Tuning an antibody Fv against a NIPSNAP protein

The target is a NIPSNAP protein from Bacillales, possibly a single domain of it: MSKVFVEYAIKSTYRESFLIYMQQWQRREGRLELLEGTDQCGLFVEIWNGVTYEEYISLKQDRLHGSVSASHQAAWEDWIEGGLRKLHIWHFSQVTST

The starting Fv, with VH and VL each numbered sequentially: VH: EVQLVQSGAEVKKPGESLKISCKGSGYTFSNEWIGWVRQMPGKGLEWMGIIFPLDGIARYSPSFQGQVTISADKSITTAYLQWSSLKASDTAMYYCAREDGDEGGGALALWGQGTLVTVSS VL: DIVMTQTPLSSPVTLGQPASISCRSSQSLVGYFGYTYVSWLQQRPGQPPRLLIYEASNRYSGVPDRFSGSGAGTDFTLKISRVEAEDVGVYYCMQNRESPITFGGGTKVEIK

In silico complex, binder last:
């Protein structure tokens, strides 16, 4: 069981644009969960369930470069508070006793 | 019916300014990416750039950065492509094209009819 | 920039016979969420482009099932199982894996 977590803060002026974009992806990607901080409005976490390490490497490259690629990823540098350098991404594996 | 309707053909001289339009109807205009594509006479397709009308931020192909301005007015559901000073080499057909947020994988799914721009002395 | 190389330049075809168009990208088009970001467009004479296939193999709504797309990685194919008179035009592959969006040079399909 592997998950990818992506974390960033979204500028309030772009919140609506960001949410519309993410809703389009959520309709296509059943593995994606989007969460907002209960005590930190504008702080978001994406949880990607069942993502292999190879998929994570590709996702990481796309997210960090802010490419228009993958059709709906267009303004991440503008949307994220502090820009893409403030986007954090990790791959986690479930901890097992063996 | 979902449509992109572009402004009519233009005949201009070098050095003149121009702003052409692309009016979207039959969908939520602000929620869909709109791009501009050039087709020079007898040539293939060239992506110029794209805008998300809700935030109004345009993004350009490096070949067109600084050469044109892409904008949108969501109150009248219209996207624009404009030049401050036309050149003869700007003679081409110009298309607006929209992504389909429900289908199409970010491809340019819906196209306007095109605007022919002719620049000659 | 990703280069899209398209062959053949021209494909004269007898009505009712198949046509096949190839497109090669200079790098992998597998990207965001594991999708393959290649599309096929049709431009009939005097008309704007029309989306036929997206994500290598998915037909866009309203496209006849005689059009099919295939391929993975860097090599892609558009097939028309039985060419009809209305299929005359220029076909382009397009990538939207990364900016700038780029197109193949086009393949003219015509009836011989």
């Amino acid at each position: 069981m592997s998950k990818v977590f992506v974390e960033y803060a979204i500028k309030s002026t772009y919140r609506e644009s960001f949410l519309i974009y993410m809703q389009q992806w959520q309709r296509r990607e059943g593995r994606l969960e989007l969460l907002e901080g209960t005590d930190q409005c504008g702080l978001f976490v994406e949880i990607w369930n069942g993502v292999t390490y190879e998929e994570y490497i590709s996702l990481k490259q796309d997210r960090l470069h802010g490419s228009v690629s993958a059709s709906h990823q267009a303004a991440w540098e503008d949307w994220i508070e502090g820009g893409l350098r403030k986007l954090h991404i990790w791959h986690f594996s479930q901890v097992t006793s063996t | 019916e979902v449509q992109l309707v572009q402004s009519g053909a233009e005949v201009k001289k070098p050095g003149e300014s121009l702003k052409i339009s692309c009016k979207g109807s039959g969908y939520t205009f602000s929620n869909e990416w709109i791009g501009w594509v050039r087709q020079m006479p007898g040539k293939g397709l060239e992506w110029m750039g794209i805008i998300f009308p809700l935030d109004g931020i345009a993004r350009y192909s490096p070949s067109f950065q600084g050469q044109v301005t892409i904008s949108a007015d969501k109150s009248i559901t219209t996207a624009y492509l404009q030049w401050s000073s036309l050149k003869a080499s700007d003679t081409a057909m110009y298309y607006c094209a929209r992504e389909d947020g429900d289908e199409g994988g970010g491809a340019l799914a819906l196209w306007g009819q095109g605007t022919l721009v002719t620049v000659s002395s | 920039d990703i280069v899209m190389t398209q062959t053949p330049l021209s494909s004269p075809v007898t009505l009712g016979q198949p046509a096949s168009i190839s497109c090669r990208s200079s790098q992998s088009l597998v990207g965001y969420f594991g999708y393959t970001y290649v599309s096929w467009l049709q431009q009939r004479p005097g008309q704007p482009p029309r989306l036929l296939i997206y994500e290598a193999s998915n037909r866009y709504s309203g496209v006849p099932d005689r059009f099919s797309g295939s391929g993975a990685g860097t090599d892609f194919t558009l097939k028309i199982s039985r060419v009809e008179a209305e299929d005359v035009g220029v076909y382009y592959c397009m990538q939207n894996r990364e900016s700038p969006i780029t197109f193949g040079g086009g393949t003219k399909v015509e009836i011989k």

All structures and binding effects here are predicted from computer models, not measured.

Trial 1. What does VL p.Ser99Ile do to binding? Prediction: it improves it. The serine, in CDR-L3, has no stable partner, whereas isoleucine rests against target Ala70. A larger nonpolar side chain plausibly helps by covering an alanine that serine leaves exposed. Elsewhere, VH Asp55 gains a hydrogen bond to target Ser17 and VL Tyr32 meets target Trp48, although VH Arg59 leaves target Ala75. This variant becomes the working design.

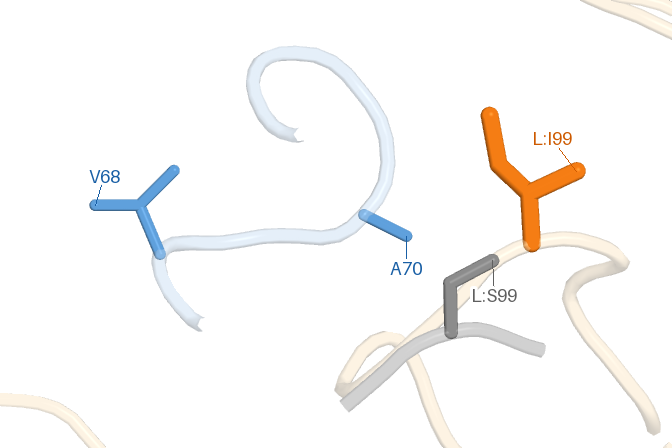
VL p.Ser99Ile beside target Val68 and Ala70, with the old side chain gray, the new one orange and target residues blue. Dashes in these pictures mark polar contacts in a single prediction; the text goes by what most predictions agree on, which may be fewer bonds.

Trial 2. Does the binder attach better after VH p.Asn31His + p.Asp102Glu? Prediction: yes, it attaches better. Histidine in CDR-H1 lies against target Ile20, as asparagine does, and glutamate in CDR-H3 preserves the salt bridge to target Arg27. The ring may cover more surface, or the longer acid may reach more comfortably, but the unchanged partners leave the gain unexplained. Both replacements are kept.

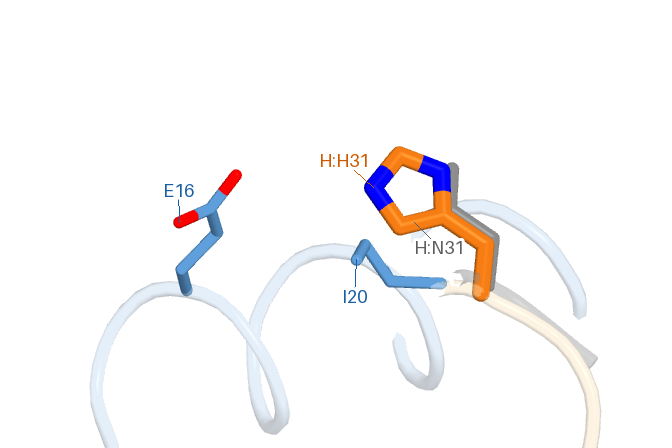
VH p.Asn31His with target Glu16 and Ile20.

Trial 3. What is the impact of VL p.Tyr35Asp + p.Glu55Met? Prediction: strongly negative, most likely. In the working design, VL Tyr35 leans on target Trp25 and Arg28 and hydrogen-bonds to target Glu29, while VL Glu55 forms a salt bridge with target Arg28. The variant cannot be placed reliably on the target. Aspartate would remove the ring and bring one acid near another, and methionine cannot form the salt bridge, so either could be responsible. Neither is kept.

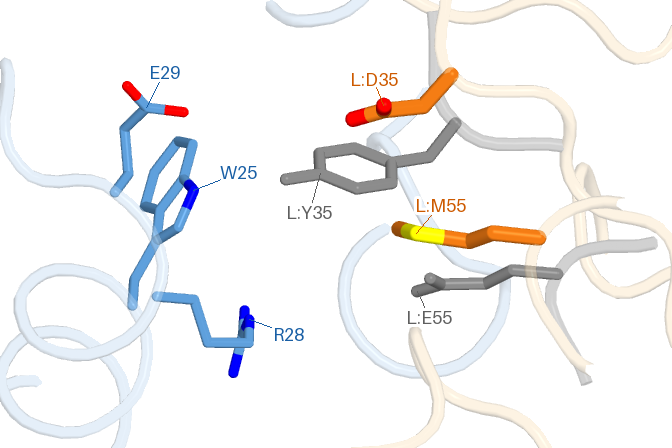
VL p.Tyr35Asp + p.Glu55Met with target Trp25, Arg28 and Glu29.

Trial 4. What does VL p.Phe33Tyr + p.Glu55Arg do to binding? Prediction: it impairs it severely. Beforehand, VL Phe33 sits against target Trp48 and Leu59, and VL Glu55 pairs with target Arg28. Afterwards, no dependable binding arrangement emerges. Arginine facing arginine suggests repulsion, and the tyrosine hydroxyl may be costly to bury among nonpolar neighbours, but the two effects cannot be separated. The working design stands.

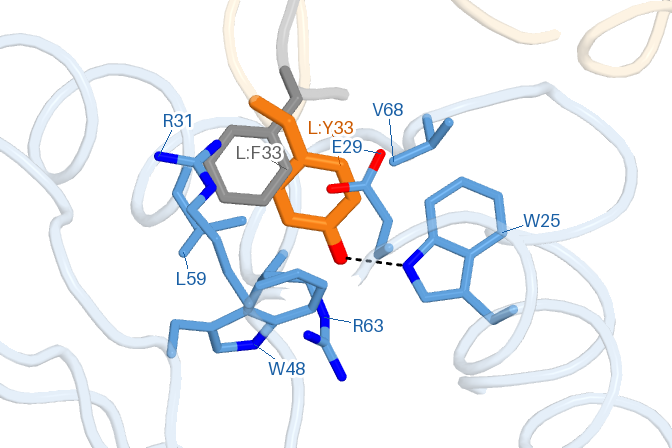
VL p.Phe33Tyr amid target residues including Trp25, Trp48 and Leu59.

Trial 5. Does the binder hold on better with VH p.Trp33Arg + VL p.Arg97Tyr? Prediction: no, far less well. VH Trp33 contacts target Ser71 and Ala75 and hydrogen-bonds to target His72, while VL Arg97 only brushes target Asp62 and the loop beyond it. The variant's position is too uncertain to read contacts from. Placing a charge where an aromatic ring sits may hurt, as may removing a positive charge near an acid. Both replacements are dropped.

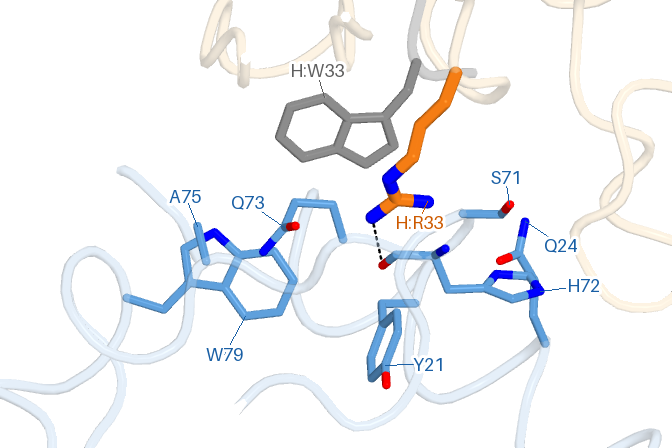
VH p.Trp33Arg with target residues including Ser71, His72 and Ala75.

Trial 6. How would you describe the effect of VH p.Glu99Asp + p.Gly101Leu? Prediction: positive, most likely. Shortening the acid at VH 99 moves its hydrogen bonding from target Ser71 to His72 and Gln73. At VH 101, glycine merely grazes target Gln24, while leucine hydrogen-bonds to target Arg27 through the backbone. This suggests that CDR-H3 settles differently, though neither replacement can be credited alone. VH Ile50 and Phe52 also pick up target His72 and Ile20, respectively, while VL Asn96 loses its backbone bond to target Ala70. Both replacements join the working design.

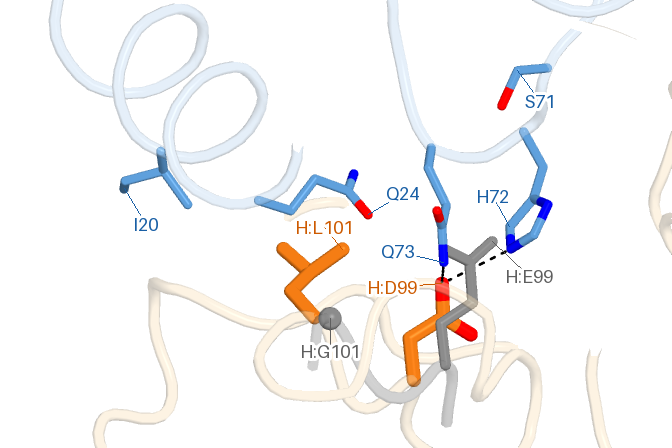
VH p.Glu99Asp + p.Gly101Leu with target Ile20, Gln24, Ser71, His72 and Gln73.

Trial 7. What does VL p.Phe33Arg do to binding? Prediction: it impairs it greatly. The phenylalanine nestles against target Trp25, Glu29 and Trp48, and with arginine there is no convincing model of the complex. One might expect arginine to pair with that glutamate, but the result suggests that an uncharged ring beside the tryptophans matters more. Phenylalanine stays.

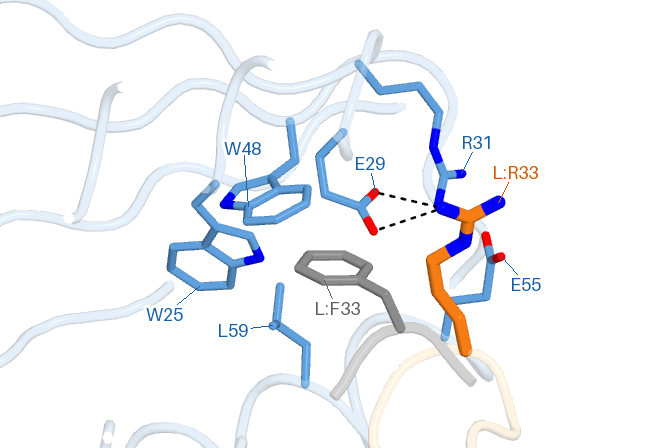
VL p.Phe33Arg with target residues including Trp25, Glu29 and Trp48.

Trial 8. Does the binder attach better after VH p.Gly104Glu? Prediction: no, much less well. Glycine lightly touches target Gln24 and Arg28, whereas glutamate finds no lasting partner, not even that arginine. VH loses contacts with target Ile20 and His72, while VL gains some with target Ser67, Ser69 and Ala70. CDR-H3 may need glycine's small size or backbone freedom to sit properly. The replacement is discarded.

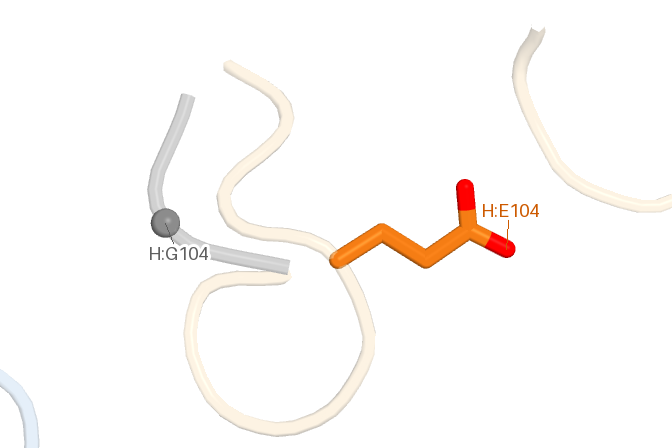
VH p.Gly104Glu, with the old binder laid onto the new pose and no target residue near enough to draw.

Trial 9. What is the impact of VH p.Trp33Phe? Prediction: most likely positive. Tryptophan at this stage rests on target Gln73, while phenylalanine meets target Tyr21 and Ser71, and the binder shifts. VH Phe52 and Asp55 now engage target Trp79, and VH Arg59 reaches target Ala74, at the cost of some contacts with target His72 and Ile20. The smaller ring may let the neighbouring CDR-H2 fit better while keeping an aromatic surface. It is carried forward.

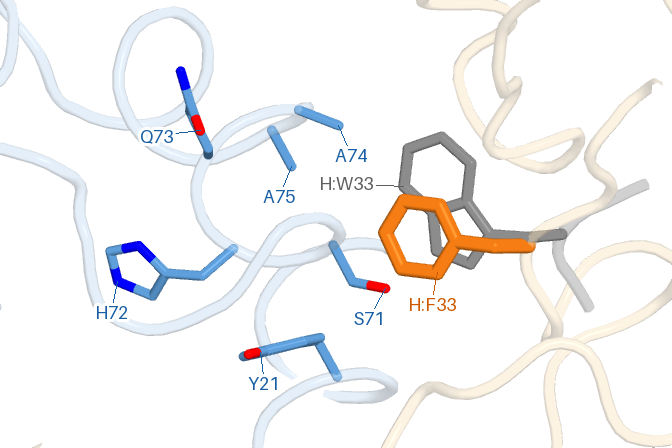
VH p.Trp33Phe with target residues including Tyr21, Ser71 and Gln73.

Trial 10. What does VL p.Tyr60Phe + p.Ile101Val do to binding? Prediction: it impairs it sharply. Neither ring at VL 60 makes a persistent contact. VL Ile101 presses against target Ala70, which the shorter valine hardly reaches. Farther off, VH Phe33 loses target Tyr21 and VL Tyr32 loses target Ser58, although VH His31 and Leu101 gain contacts. Looser packing at the alanine may contribute, but the contacts do not readily explain so large a drop. Neither replacement is kept.

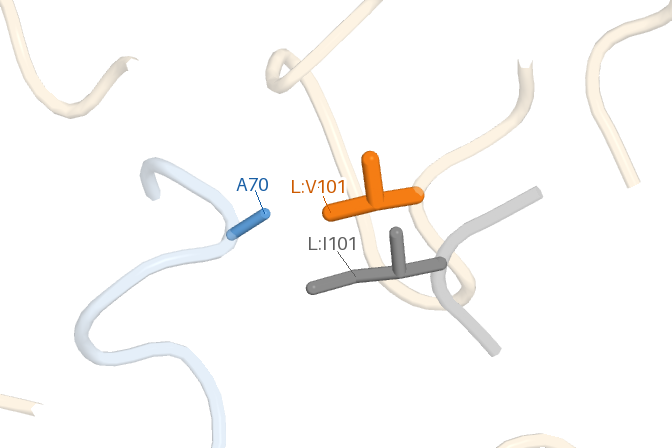
VL p.Ile101Val beside target Ala70.

Trial 11. Does the binder attach better with VH p.Ile57Leu + VL p.Glu98Gln? Prediction: yes, it does. Leucine keeps isoleucine's contact with target Asp78 and trades target Tyr14 for Ala75. Glutamine, like glutamate, only skims target Ala70 and Gln73. Meanwhile, VL Tyr32 gains hydrogen bonds to target Trp25 and Glu29, and VL Tyr35 slips off that tryptophan. The benefit may therefore be indirect, arising from the altered branching, the removed charge or both. The pair enters the working design.

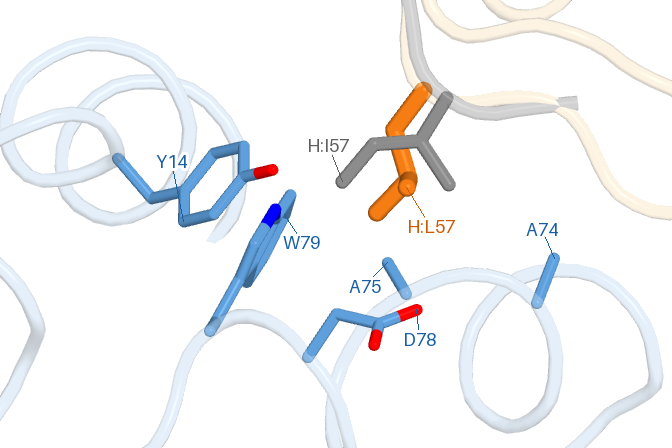
VH p.Ile57Leu with target residues including Tyr14, Ala75 and Asp78.

Trial 12. How would you describe the effect of VL p.Tyr32Glu + p.Phe33Tyr? Prediction: very negative, most likely. VL Tyr32 is surrounded by target Trp25, Glu29, Trp48, Ser58, Leu59, Asp62 and Val68. Glutamate retains only the valine, adding a salt bridge to target Arg63 and a hydrogen bond to target His72. Tyrosine at VL 33 keeps target Trp48 and gains Trp25, but gives up target Val51, Glu55, Ser58 and Leu59. The new polar bonds apparently cannot repay the lost aromatic packing. The working design is unchanged.

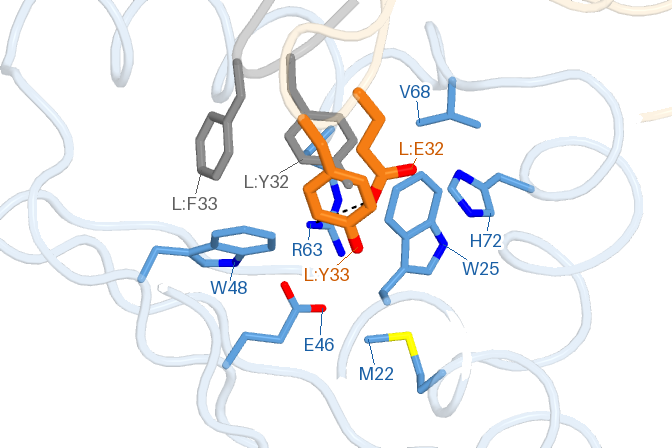
VL p.Tyr32Glu + p.Phe33Tyr near target Trp25, Trp48, Arg63 and His72, with the old binder laid onto the new pose.

Trial 13. What does VH p.Asp55Leu + VL p.Tyr37Asn do to binding? Prediction: it impairs it badly. VH Asp55 lies against target Tyr14 and hydrogen-bonds to target Ser17 and Trp79. VL Tyr37 covers target Val68 and Ser69 and bonds to the valine's backbone. The variant has no trustworthy placement. Leucine's side chain cannot accept hydrogen bonds and asparagine lacks tyrosine's reach, so either site, or both, may give way. The pair is set aside.

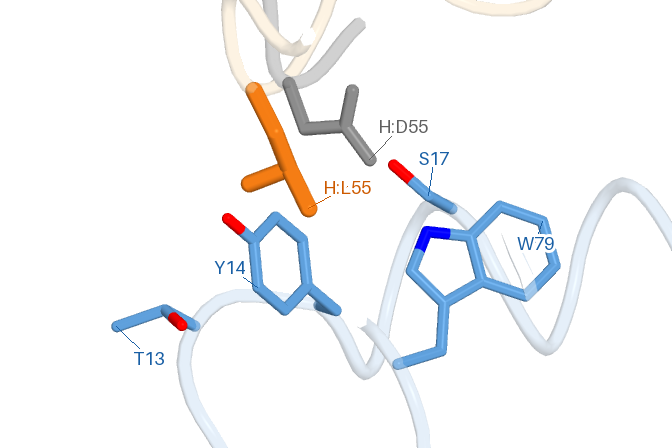
VH p.Asp55Leu near target Thr13, Tyr14, Ser17 and Trp79, with the variant laid onto the earlier design's pose.

Trial 14. Does the binder attach better after VH p.Leu101Thr? Prediction: no, it attaches less well. Threonine keeps leucine's contact with target Gln24 and adds a backbone hydrogen bond to target Arg27, which the working design by now lacks. However, VH Phe52 leaves target Trp79 and VL Tyr32 loses its bond to target Glu29, even as VL Phe33 and Tyr35 gain packing. The smaller, beta-branched residue may change how the loop seats the binder. Leucine stays.

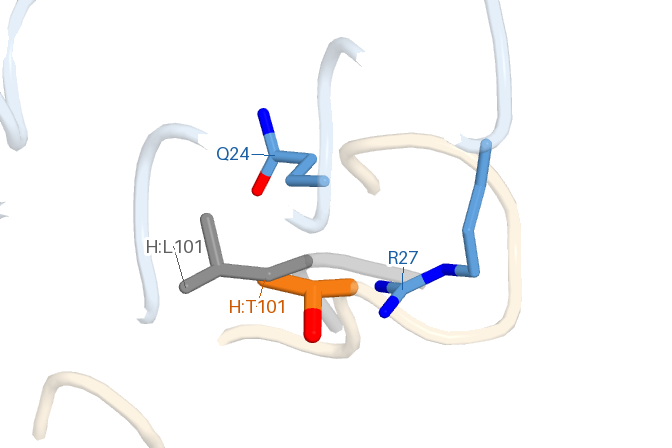
VH p.Leu101Thr with target Gln24 and Arg27.

Trial 15. What is the impact of VH p.His31Val + VL p.Gln98Trp? Prediction: strongly negative, most likely. Valine preserves histidine's contact with target Ile20. Tryptophan reaches target His65, in place of glutamine's faint contact with target Ala70 and Gln73. Elsewhere, VH Phe33 exchanges target Tyr21 for His72, and CDR-H2 loses packing against target Ser17 and Trp79. The bulky ring may nudge the binder out of place, though valine could also be responsible. Neither is kept.

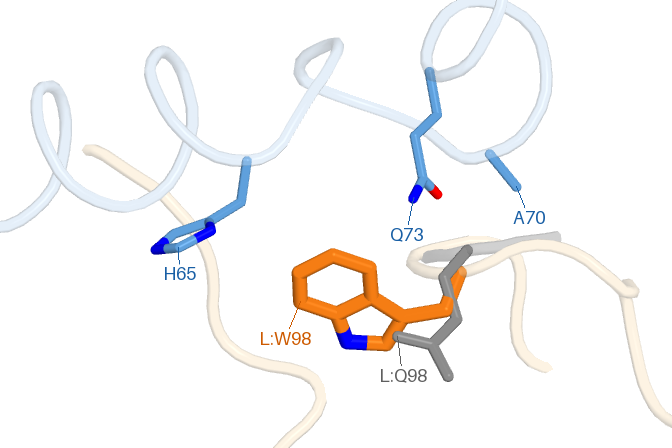
VL p.Gln98Trp with target His65, Ala70 and Gln73.

The best design overall is the working design from trial 11, which has a confidently modelled interface and is predicted to bind far better than the start. It carries VH p.Asn31His + p.Trp33Phe + p.Ile57Leu + p.Glu99Asp + p.Gly101Leu + p.Asp102Glu and VL p.Glu98Gln + p.Ser99Ile.

Its sequence: VH: EVQLVQSGAEVKKPGESLKISCKGSGYTFSHEFIGWVRQMPGKGLEWMGIIFPLDGLARYSPSFQGQVTISADKSITTAYLQWSSLKASDTAMYYCARDDLEEGGGALALWGQGTLVTVSS VL: DIVMTQTPLSSPVTLGQPASISCRSSQSLVGYFGYTYVSWLQQRPGQPPRLLIYEASNRYSGVPDRFSGSGAGTDFTLKISRVEAEDVGVYYCMQNRQIPITFGGGTKVEIK

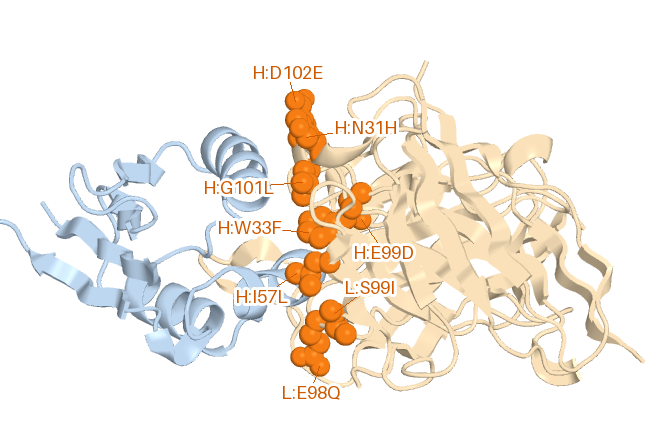
The whole final complex, with the target pale blue, the binder pale orange and side chains that differ from the start as orange spheres.

What does this target want? In VL, the predictions favor aromatic residues in CDR-L1: Tyr32 and Phe33 on the patch around target Trp25, Trp48 and Leu59, Tyr35 beside target Arg28 and Glu29, and Tyr37 over target Val68. They also favor nonpolar bulk against target Ala70, supplied by VL Ile99 and Ile101. In VH, they prefer phenylalanine to tryptophan at 33, leucine to threonine at 101, and glycine to glutamate at 104.

The favored model also matches charges. VH Glu102 and VL Glu55 pair with target Arg27 and Arg28, and VH Arg59 and VL Arg97 with target Asp78 and Asp62, while VH Asp55 hydrogen-bonds to target Ser17 and Trp79. Many of these positions change only in pairs, or not at all, so their individual worth is uncertain. On the whole, the predictions argue against putting charges in place of the CDR-L1 rings, removing acids that already have partners, and accepting a new local contact at the expense of the wider fit.